# Recognition of a cardiac myosin-binding protein C domain by an antibody Fv

A tryptophan in a loop, close beside two lysines, marked the site studied here. The target was an Ig-like C2-type domain of human cardiac myosin-binding protein C. All structures and binding outcomes below were computed, and none came from an assay.

Target sequence: PIGLFVMRPQDGEVTVGGSITFSARVAGASLLKPPVVKWFKGKWVDLSSKVGQHLQLHDSYDRASKVYLFELHITDAQPAFTGSYRCEVSTKDKFDCSNFNLTV

Starting Fv: VH: EVQLVESGGGLVQPGGSLRLSCAASGFTVSDYYMNWVRQAPGKGLEWVGQINYLFLDTTTHYAESVKGRFTISRDDSKNSLYLQMNSLKTEDTAVYYCARLTDYGEPGMDYWGQGTTVTVSS VL: DIVMTQTPLSLSVTPGQPASISCKSSQSLLYRYIDLYLNWVLQKPGQSPQRLIYEVSNRVSGVPDRFSGSGSGTDFTLKISRVEAEDVGVYYCMQDKGFATFGQGTKLEIK

Co-folded model of the target and the binder:
């Protein structure tokens, strides 16, 4: 079955105090609007509410390839950041998600 | 092995105060959502409140029936959870459990303590 | 708050016979089409609660396969295919979509 991701985020490991970036790519050639992306830790925490000195969200679009890039940047990683994460992608009529783990 | 042990229950008069403790072993309390759940005699389980783990910001949340009277705190150096209960009412009489809530592995309230009994009566 | 309503509140079952407990939520517990927020918890006599089922239908490690959960949205069911003596206790459904709330409990007894 065809999902929305061209590239899914992969599990990662980082040392305490280190930095890591998780990436997702979504094809945009057939989309009228940018896809909506949400990043979660576990079942409950929408990471957009946690943007700050340890966590940044970034998106970009490559006009040549027509691919959206979505990134979750974690800096000064703490042991409590270990766990399950999820990237959700929505378009007008489709939804997809990709789970990944971080070990600190 | 994971263990949770509550203590500090007892008999107290209406309007009084009591502080419950939950000592944890086998895991670090600041890495999990920690909850207090109570059970009045002959009744079912009632959620009291939750302290979120140290993921960027720690917040506490309470059932409406206890908001403003109860305070949850955590002492990371003692790996312990606390419930400060003020302005106690007879309807607060219950067994109080601490419970761990995980969003990793098999998500849910995966470990519960043995409970400590609070009796509020004149 | 999400209100959880269980039926029946009491159930008396002959050993070896099936049992079924219904749970209804005041709000949908469905998240898209995965990651449902319905849990089942058992409190055996004189004991603390213990987890049986998470995310509607997944048995916690160590829970016998005679326990099964089903349902979606607002309507959920716990079934025990053949009740055994050690199954006595009070069964609660619990939602964790928001802050936890529990059903009233269903007391299971052997007759």
């Amino acid at each position: 079955p065809i999902g929305l991701f061209v590239m899914r985020p992969q599990d990662g490991e980082v040392t305490v105090g280190g930095s890591i970036t998780f990436s997702a790519r979504v094809a945009g050639a057939s989309l009228l609007k940018p896809p909506v992306v949400k990043w979660f830790k576990g079942k409950w925490v929408d990471l957009s509410s946690k943007v700050g000195q340890h966590l940044q969200l970034h998106d970009s679009y490559d006009r040549a390839s027509k691919v959206y890039l979505f990134e979750l940047h974690i800096t000064d990683a703490q042991p409590a950041f270990t766990g399950s994460y999820r990237c959700e992608v929505s378009t007008k009529d489709k939804f997809d998600c990709s789970n990944f783990n971080l070990t600190v | 092995e994971v263990q949770l042990v509550e203590s500090g229950g007892g008999l107290v008069q209406p309007g009084g105060s009591l502080r419950l403790s939950c000592a944890a072993s086998g895991f670090t309390v600041s890495d999990y959502y920690m909850n207090w759940v109570r059970q009045a005699p002959g009744k079912g389980l009632e959620w009291v409140g939750q302290i979120n783990y140290l993921f960027l910001d720690t917040t506490t949340h309470y059932a409406e029936s206890v908001k403003g009277r109860f305070t949850i705190s955590r002492d990371d150096s003692k790996n312990s959870l606390y419930l400060q209960m003020n302005s106690l009412k007879t309807e607060d009489t219950a067994v109080y459990y601490c419970a761990r809530l995980t969003d990793y592995g098999e998500p849910g309230m995966d470990y519960w303590g043995q409970g400590t009994t609070v009796t509020v009566s004149s | 708050d999400i209100v959880m309503t269980q039926t029946p509140l009491s159930l008396s079952v002959t050993p070896g016979q099936p049992a079924s407990i219904s749970c209804k939520s005041s709000q949908s517990l469905l998240y898209r089409y995965i990651d449902l927020y319905l849990n089942w918890v058992l409190q055996k006599p004189g004991q603390s609660p213990q987890r049986l089922i998470y995310e509607v239908s997944n048995r916690v490690s160590g829970v016998p396969d005679r326990f099964s959960g089903s349902g979606s949205g607002t309507d959920f069911t716990l079934k025990i295919s053949r009740v055994e003596a050690e199954d006595v206790g009070v069964y609660y459904c619990m939602q964790d979509k928001g802050f936890a709330t529990f059903g009233q409990g269903t007391k299971l007894e052997i007759k």

Binder residues carry HC or LC, for heavy or light chain, and unprefixed residues belong to the target. Numbering is sequential along each chain, with no antibody scheme applied.

In the starting model, both chains gathered around the target loop bearing Lys43 and Trp44. CDR-H2 lay against Val45, Leu47 and Phe81, while CDR-L1 reached Glu88, Ser90 and Phe95. Each mutant was compared with the parent, meaning the best design up to that point.

## 1. LC p.Asp96Val

With LC p.Asp96Val on the binder, predicted affinity fell far below the parent's. The CDR-L3 aspartate had formed a salt bridge with Lys43 and a backbone hydrogen bond with Trp44. Valine gave no reliable pose, plausibly because it could not answer the lysine's charge.

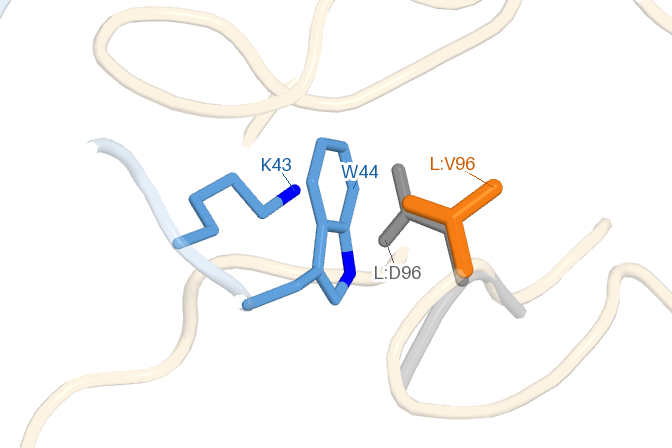
LC p.Asp96Val overlaid on the parent's pose, with the old side chain gray, the new one orange, and target Lys43 and Trp44 blue. Dashes in these pictures mark polar contacts in a single prediction; the description keeps to bonds found in a majority of the models.

## 2. LC p.Lys97Val

In silico, LC p.Lys97Val lowered affinity for the target. This CDR-L3 lysine had only grazed Trp44, yet the mutant could not be placed with confidence. So slight a contact did not explain the loss.

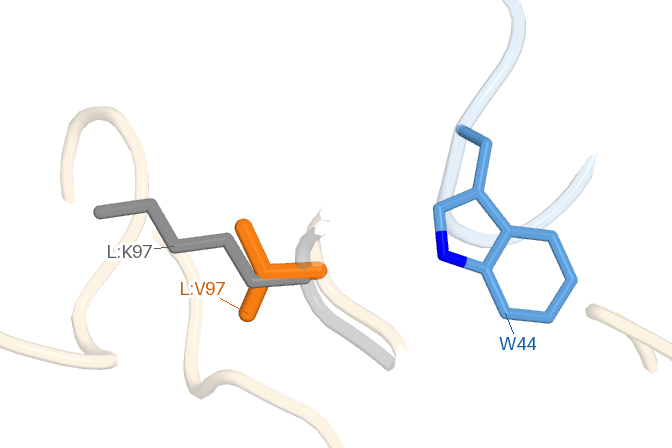
LC p.Lys97Val overlaid on the parent's pose, beside target Trp44.

## 3. LC p.Arg32Ala

Predicted affinity for LC p.Arg32Ala was severely compromised. From CDR-L1, the arginine had hydrogen-bonded to Ser90 and rested against Phe95. Alanine was presumably too short to reach either, and the binding mode became uncertain.

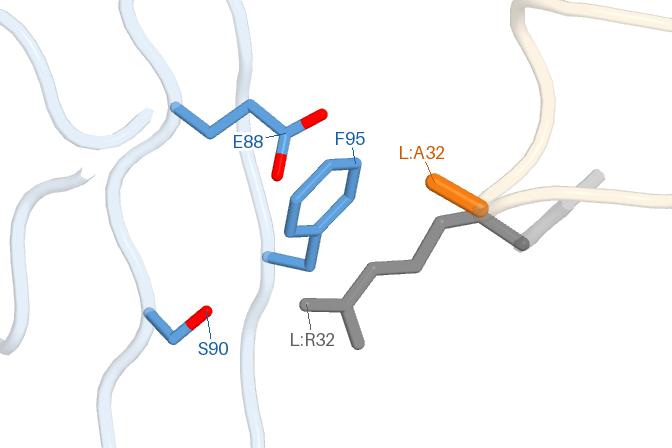
LC p.Arg32Ala overlaid on the parent's pose, with target Glu88, Ser90 and Phe95.

## 4. HC p.Phe55Tyr

The mutant bearing HC p.Phe55Tyr had much lower computed affinity than the parent. The CDR-H2 phenylalanine had nestled among Lys41, Val45, Leu47 and Phe81, and tyrosine yielded no convincing complex. Its hydroxyl may have been costly to bury in this largely nonpolar patch.

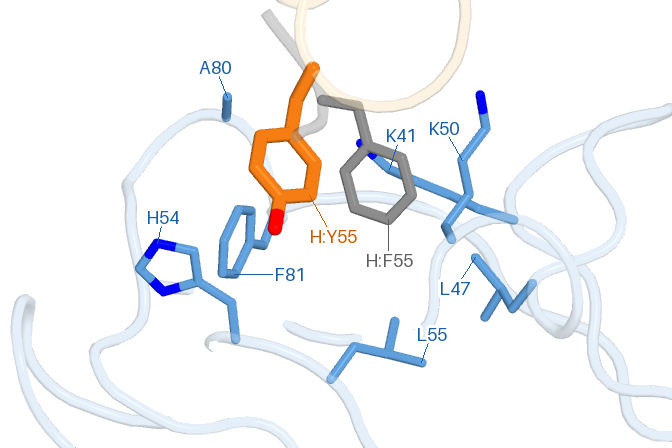
HC p.Phe55Tyr among target residues including Lys41, Leu47 and Phe81.

## 5. HC p.Asn52Tyr

HC p.Asn52Tyr was predicted to raise affinity, and this mutant became the parent. The CDR-H2 asparagine had made no steady target contact, whereas tyrosine lay against Val45 and Lys50, probably filling unused space.

Its neighbours adjusted: HC Tyr33 met Val45, and HC Leu54 met Lys41 and Val45. Meanwhile Lys41 lost its hydrogen bond with HC Tyr53 and its contact with HC Phe55, and HC Leu56 left Lys50.

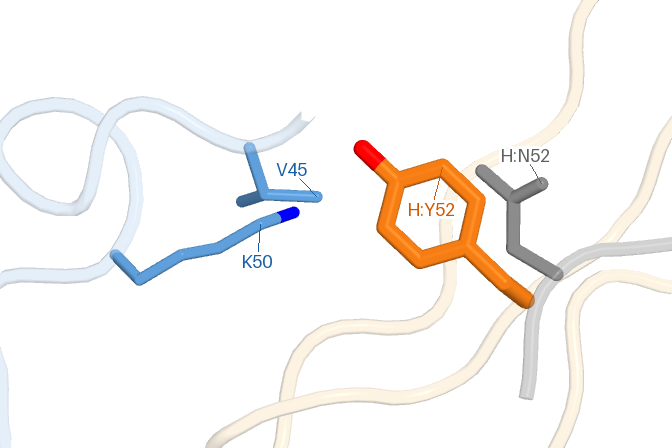
HC p.Asn52Tyr with target Val45 and Lys50.

## 6. HC p.Leu54Phe

Modelled affinity for HC p.Leu54Phe was badly compromised. The CDR-H2 leucine had fitted against Lys41 and Val45, but phenylalanine produced no dependable pose. Both side chains are hydrophobic, so the ring's size or shape was the likelier fault.

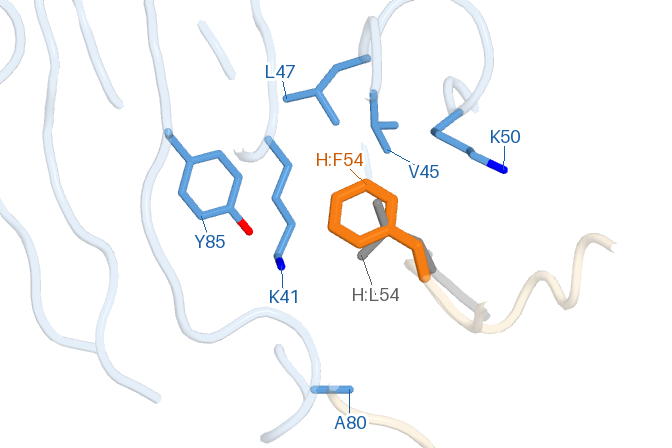
HC p.Leu54Phe among target residues including Lys41, Val45 and Tyr85.

## 7. HC p.Leu101Glu

With HC p.Leu101Glu, predicted affinity increased greatly, and the change was carried forward. This CDR-H3 position traded nonpolar contact with Trp44 for a salt bridge to Lys43, suggesting that charge pairing was worth more here.

Elsewhere, HC Asp103 gained a backbone-to-backbone hydrogen bond with Ser84, HC Tyr104 reached Asn101, and HC Asp31 met Pro79. HC Tyr33 drew back from Trp44 and Val45, and HC Tyr52 from Lys50.

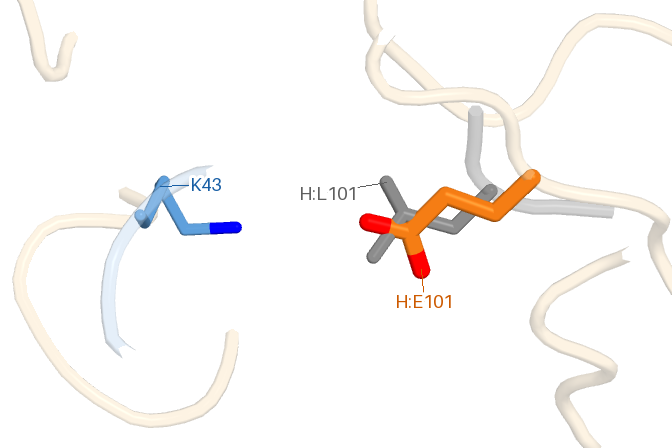
HC p.Leu101Glu beside target Lys43, with the previous binder overlaid on the new pose.

## 8. HC p.Tyr104Thr

In silico, HC p.Tyr104Thr sharply lowered affinity. The CDR-H3 tyrosine had spanned Thr82, Gly83 and Asn101 and hydrogen-bonded to Thr103. Threonine kept only Gly83, apparently lacking the ring's reach. The backbone bond from HC Asp103 to Ser84 also disappeared, as did hydrogen bonds from LC Tyr33 to target Asp96 and the Cys97 backbone.

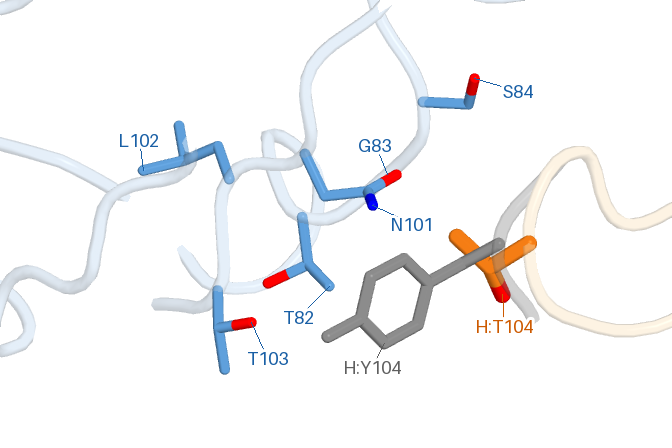
HC p.Tyr104Thr with target residues including Thr82, Gly83, Asn101 and Thr103.

## 9. LC p.Tyr31Val

Computed affinity for LC p.Tyr31Val was heavily compromised. The CDR-L1 tyrosine had touched Trp44 and Glu88 and hydrogen-bonded to the latter. Valine, short and without a hydroxyl, held no lasting contact. LC Tyr33 also lost its bond to target Asp96, and LC Tyr37 parted from Trp44.

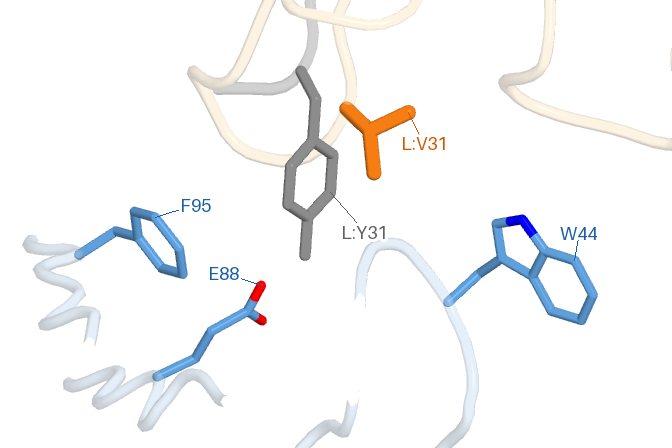
LC p.Tyr31Val with target Trp44, Glu88 and Phe95.

## 10. HC p.Asp57Glu

The HC p.Asp57Glu mutant roughly matched the parent in predicted affinity and was not retained. Either acid at this CDR-H2 position formed a salt bridge with Lys50, although only aspartate also packed against it. The bridge seemed to tolerate the extra methylene.

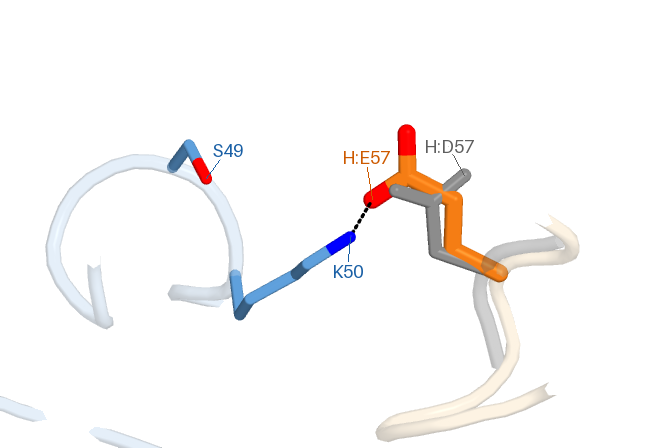
HC p.Asp57Glu with target Ser49 and Lys50.

## 11. HC p.Asp103Ala

HC p.Asp103Ala was predicted to lower affinity steeply. The CDR-H3 aspartate had paired with the charge of Lys41 and hydrogen-bonded to the backbones of Gly42 and Ser84. Without its carboxylate no trustworthy pose emerged, suggesting that this polar network anchored the loop.

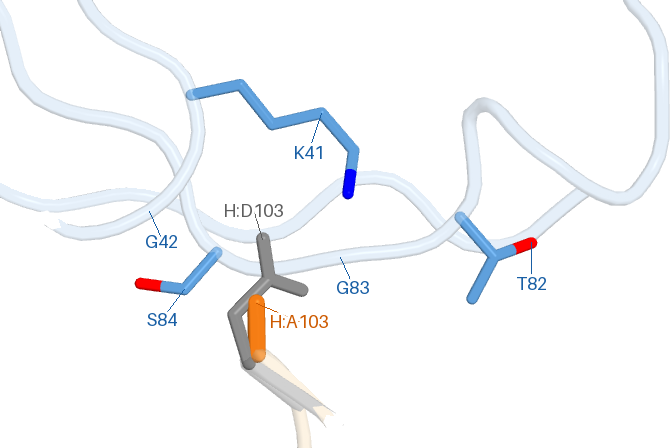
HC p.Asp103Ala overlaid on the parent's pose, with target residues including Lys41, Gly42 and Ser84.

## 12. HC p.Tyr33Trp

Modelled affinity for HC p.Tyr33Trp was severely compromised. The CDR-H1 tyrosine had merely brushed Lys41, Gly42 and Val45. Tryptophan settled against Val45, and HC Phe55 gained contact with Ile74. These added contacts left the decline unexplained.

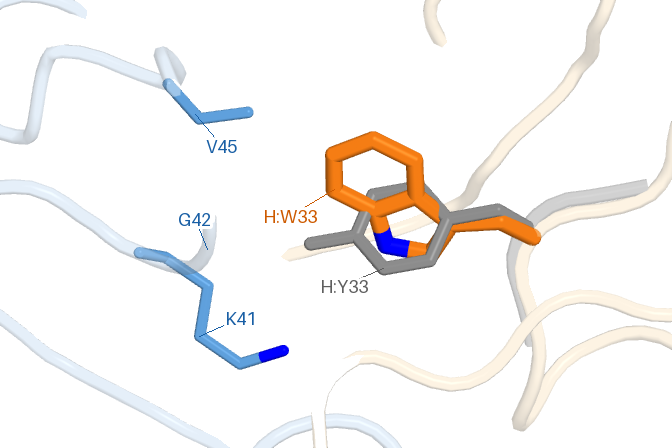
HC p.Tyr33Trp with target Lys41, Gly42 and Val45.

## 13. HC p.Phe55Leu

With HC p.Phe55Leu, computed affinity dropped far below the parent's. The CDR-H2 ring by then sat among Leu47, Lys50, His54, Leu55 and Phe81, and leucine left the pose in doubt. Taken with the tyrosine mutant, this suggested a pocket suited to an aromatic ring without a polar tip.

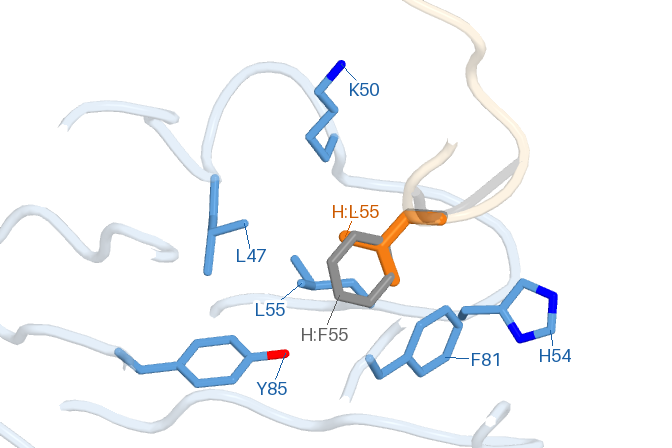
HC p.Phe55Leu among target residues including Leu47, His54, Leu55 and Phe81.

## 14. LC p.Arg32Lys

In silico, LC p.Arg32Lys left affinity about the same, and the parent was kept. Lysine lay against Phe95 as the CDR-L1 arginine had. One long, positively charged side chain could apparently stand in for the other.

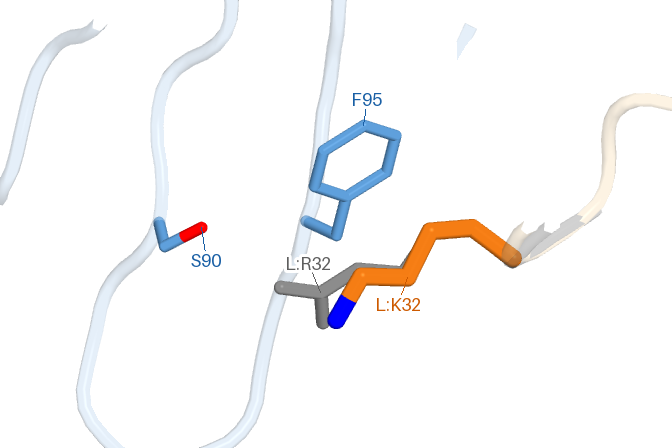
LC p.Arg32Lys with target Ser90 and Phe95.

## 15. HC p.Tyr52Trp

Predicted affinity for HC p.Tyr52Trp was greatly compromised. Tryptophan preserved the CDR-H2 tyrosine's contact with Val45 and added Lys50, so the contacts did not account for the result. The indole may have been too bulky to sit comfortably.

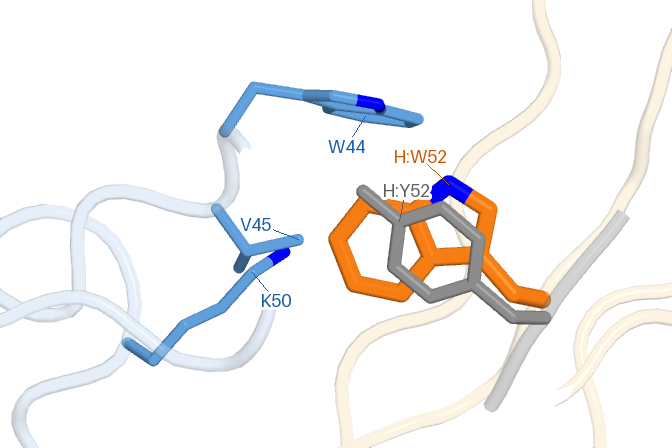
HC p.Tyr52Trp with target Trp44, Val45 and Lys50.

## 16. HC p.Asp31Tyr

The HC p.Asp31Tyr mutant was about level with the parent in computed affinity and was set aside. Both CDR-H1 residues rested on Pro79 and Ala80, although HC Asp103 lost its backbone bond to Ser84 in the mutant. This helical patch seemed undemanding about side-chain chemistry.

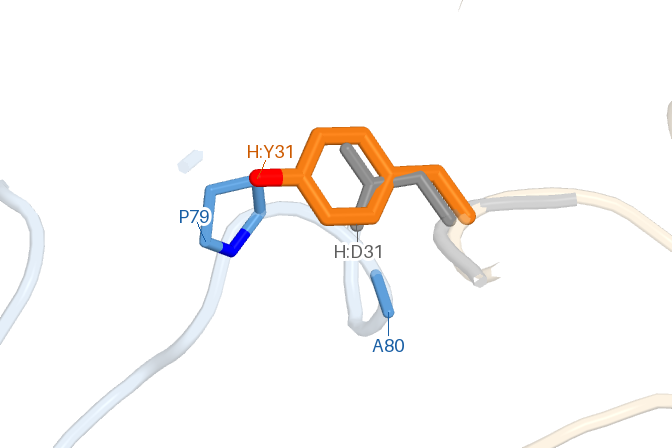
HC p.Asp31Tyr with target Pro79 and Ala80.

## 17. LC p.Arg32Val

LC p.Arg32Val was predicted to lower affinity drastically. Valine still touched Phe95, but HC Asp31 lost Pro79 and LC Tyr37 lost Trp44. Alongside the alanine and lysine mutants, this implied that the CDR-L1 position needed length, positive charge or both.

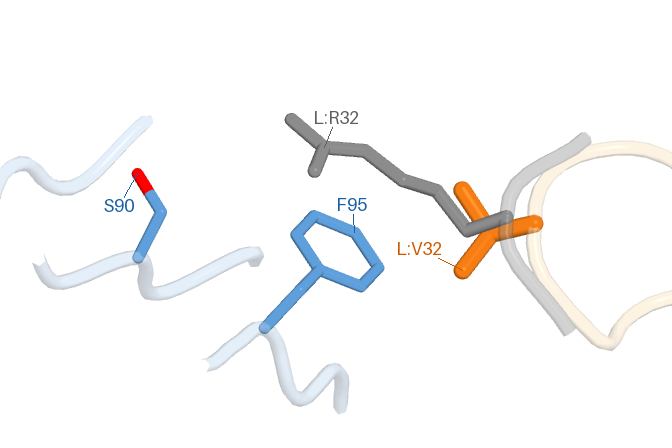
LC p.Arg32Val with target Ser90 and Phe95.

## 18. HC p.Leu56Gly

Modelled affinity for HC p.Leu56Gly was improved, and the change was kept. The CDR-H2 leucine had leaned on Gln53 and His54, whereas glycine scarcely reached His54. Nearby, however, HC Tyr53 settled onto Gln78 and Ala80 and hydrogen-bonded to Gln78.

Glycine's small size or backbone freedom may have let the loop seat better. The gain came despite the loss of hydrogen bonds from the HC Asp103 backbone to Ser84 and from LC Tyr33 to the Cys97 backbone.

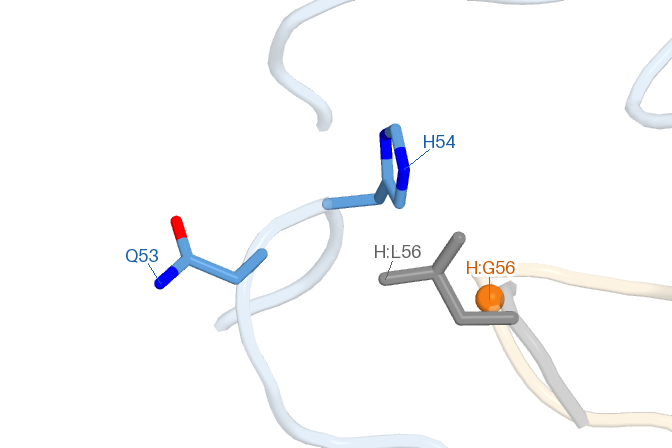
HC p.Leu56Gly with target Gln53 and His54.

## The resulting design

The best design overall carried HC p.Asn52Tyr/p.Leu56Gly/p.Leu101Glu. Its predicted affinity was far above that of the starting Fv, and its interface was modelled with confidence.

Final Fv: VH: EVQLVESGGGLVQPGGSLRLSCAASGFTVSDYYMNWVRQAPGKGLEWVGQIYYLFGDTTTHYAESVKGRFTISRDDSKNSLYLQMNSLKTEDTAVYYCARETDYGEPGMDYWGQGTTVTVSS VL: DIVMTQTPLSLSVTPGQPASISCKSSQSLLYRYIDLYLNWVLQKPGQSPQRLIYEVSNRVSGVPDRFSGSGSGTDFTLKISRVEAEDVGVYYCMQDKGFATFGQGTKLEIK

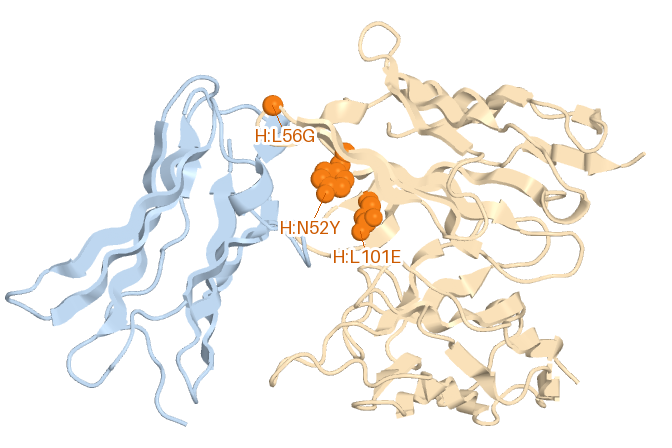
The whole final complex, with the target pale blue, the binder pale orange, and side chains differing from the start as orange spheres.

## What this target wanted from a binder

The predictions favored acids facing the target's lysines: HC Asp103 at Lys41, LC Asp96 at Lys43, and either aspartate or glutamate at HC 57 for Lys50. They also strongly preferred glutamate to leucine at HC 101, although its bridge to Lys43 was not among the final model's contacts.

Around these charges, they favored closely fitted rings and nonpolar groups. HC Phe55 occupied the pocket by Leu47 and Phe81, while HC Leu54 and HC Tyr52 covered Val45. Tyrosine supplied both packing and hydrogen bonding at HC 104, by Gly83 and Thr103, and at LC 31, by Trp44 and Glu88. Arginine or lysine suited LC 32 against Phe95, glycine was preferred to leucine at HC 56, and HC 31 accepted aspartate or tyrosine.

The predictions disfavored removing the acids at HC 103 and LC 96, putting short side chains at HC 104, LC 31, LC 32 or LC 97, and replacing HC Phe55 with tyrosine or leucine. They also penalized bulk beyond tyrosine at HC 33 and HC 52, even when it added contacts, and beyond leucine at HC 54.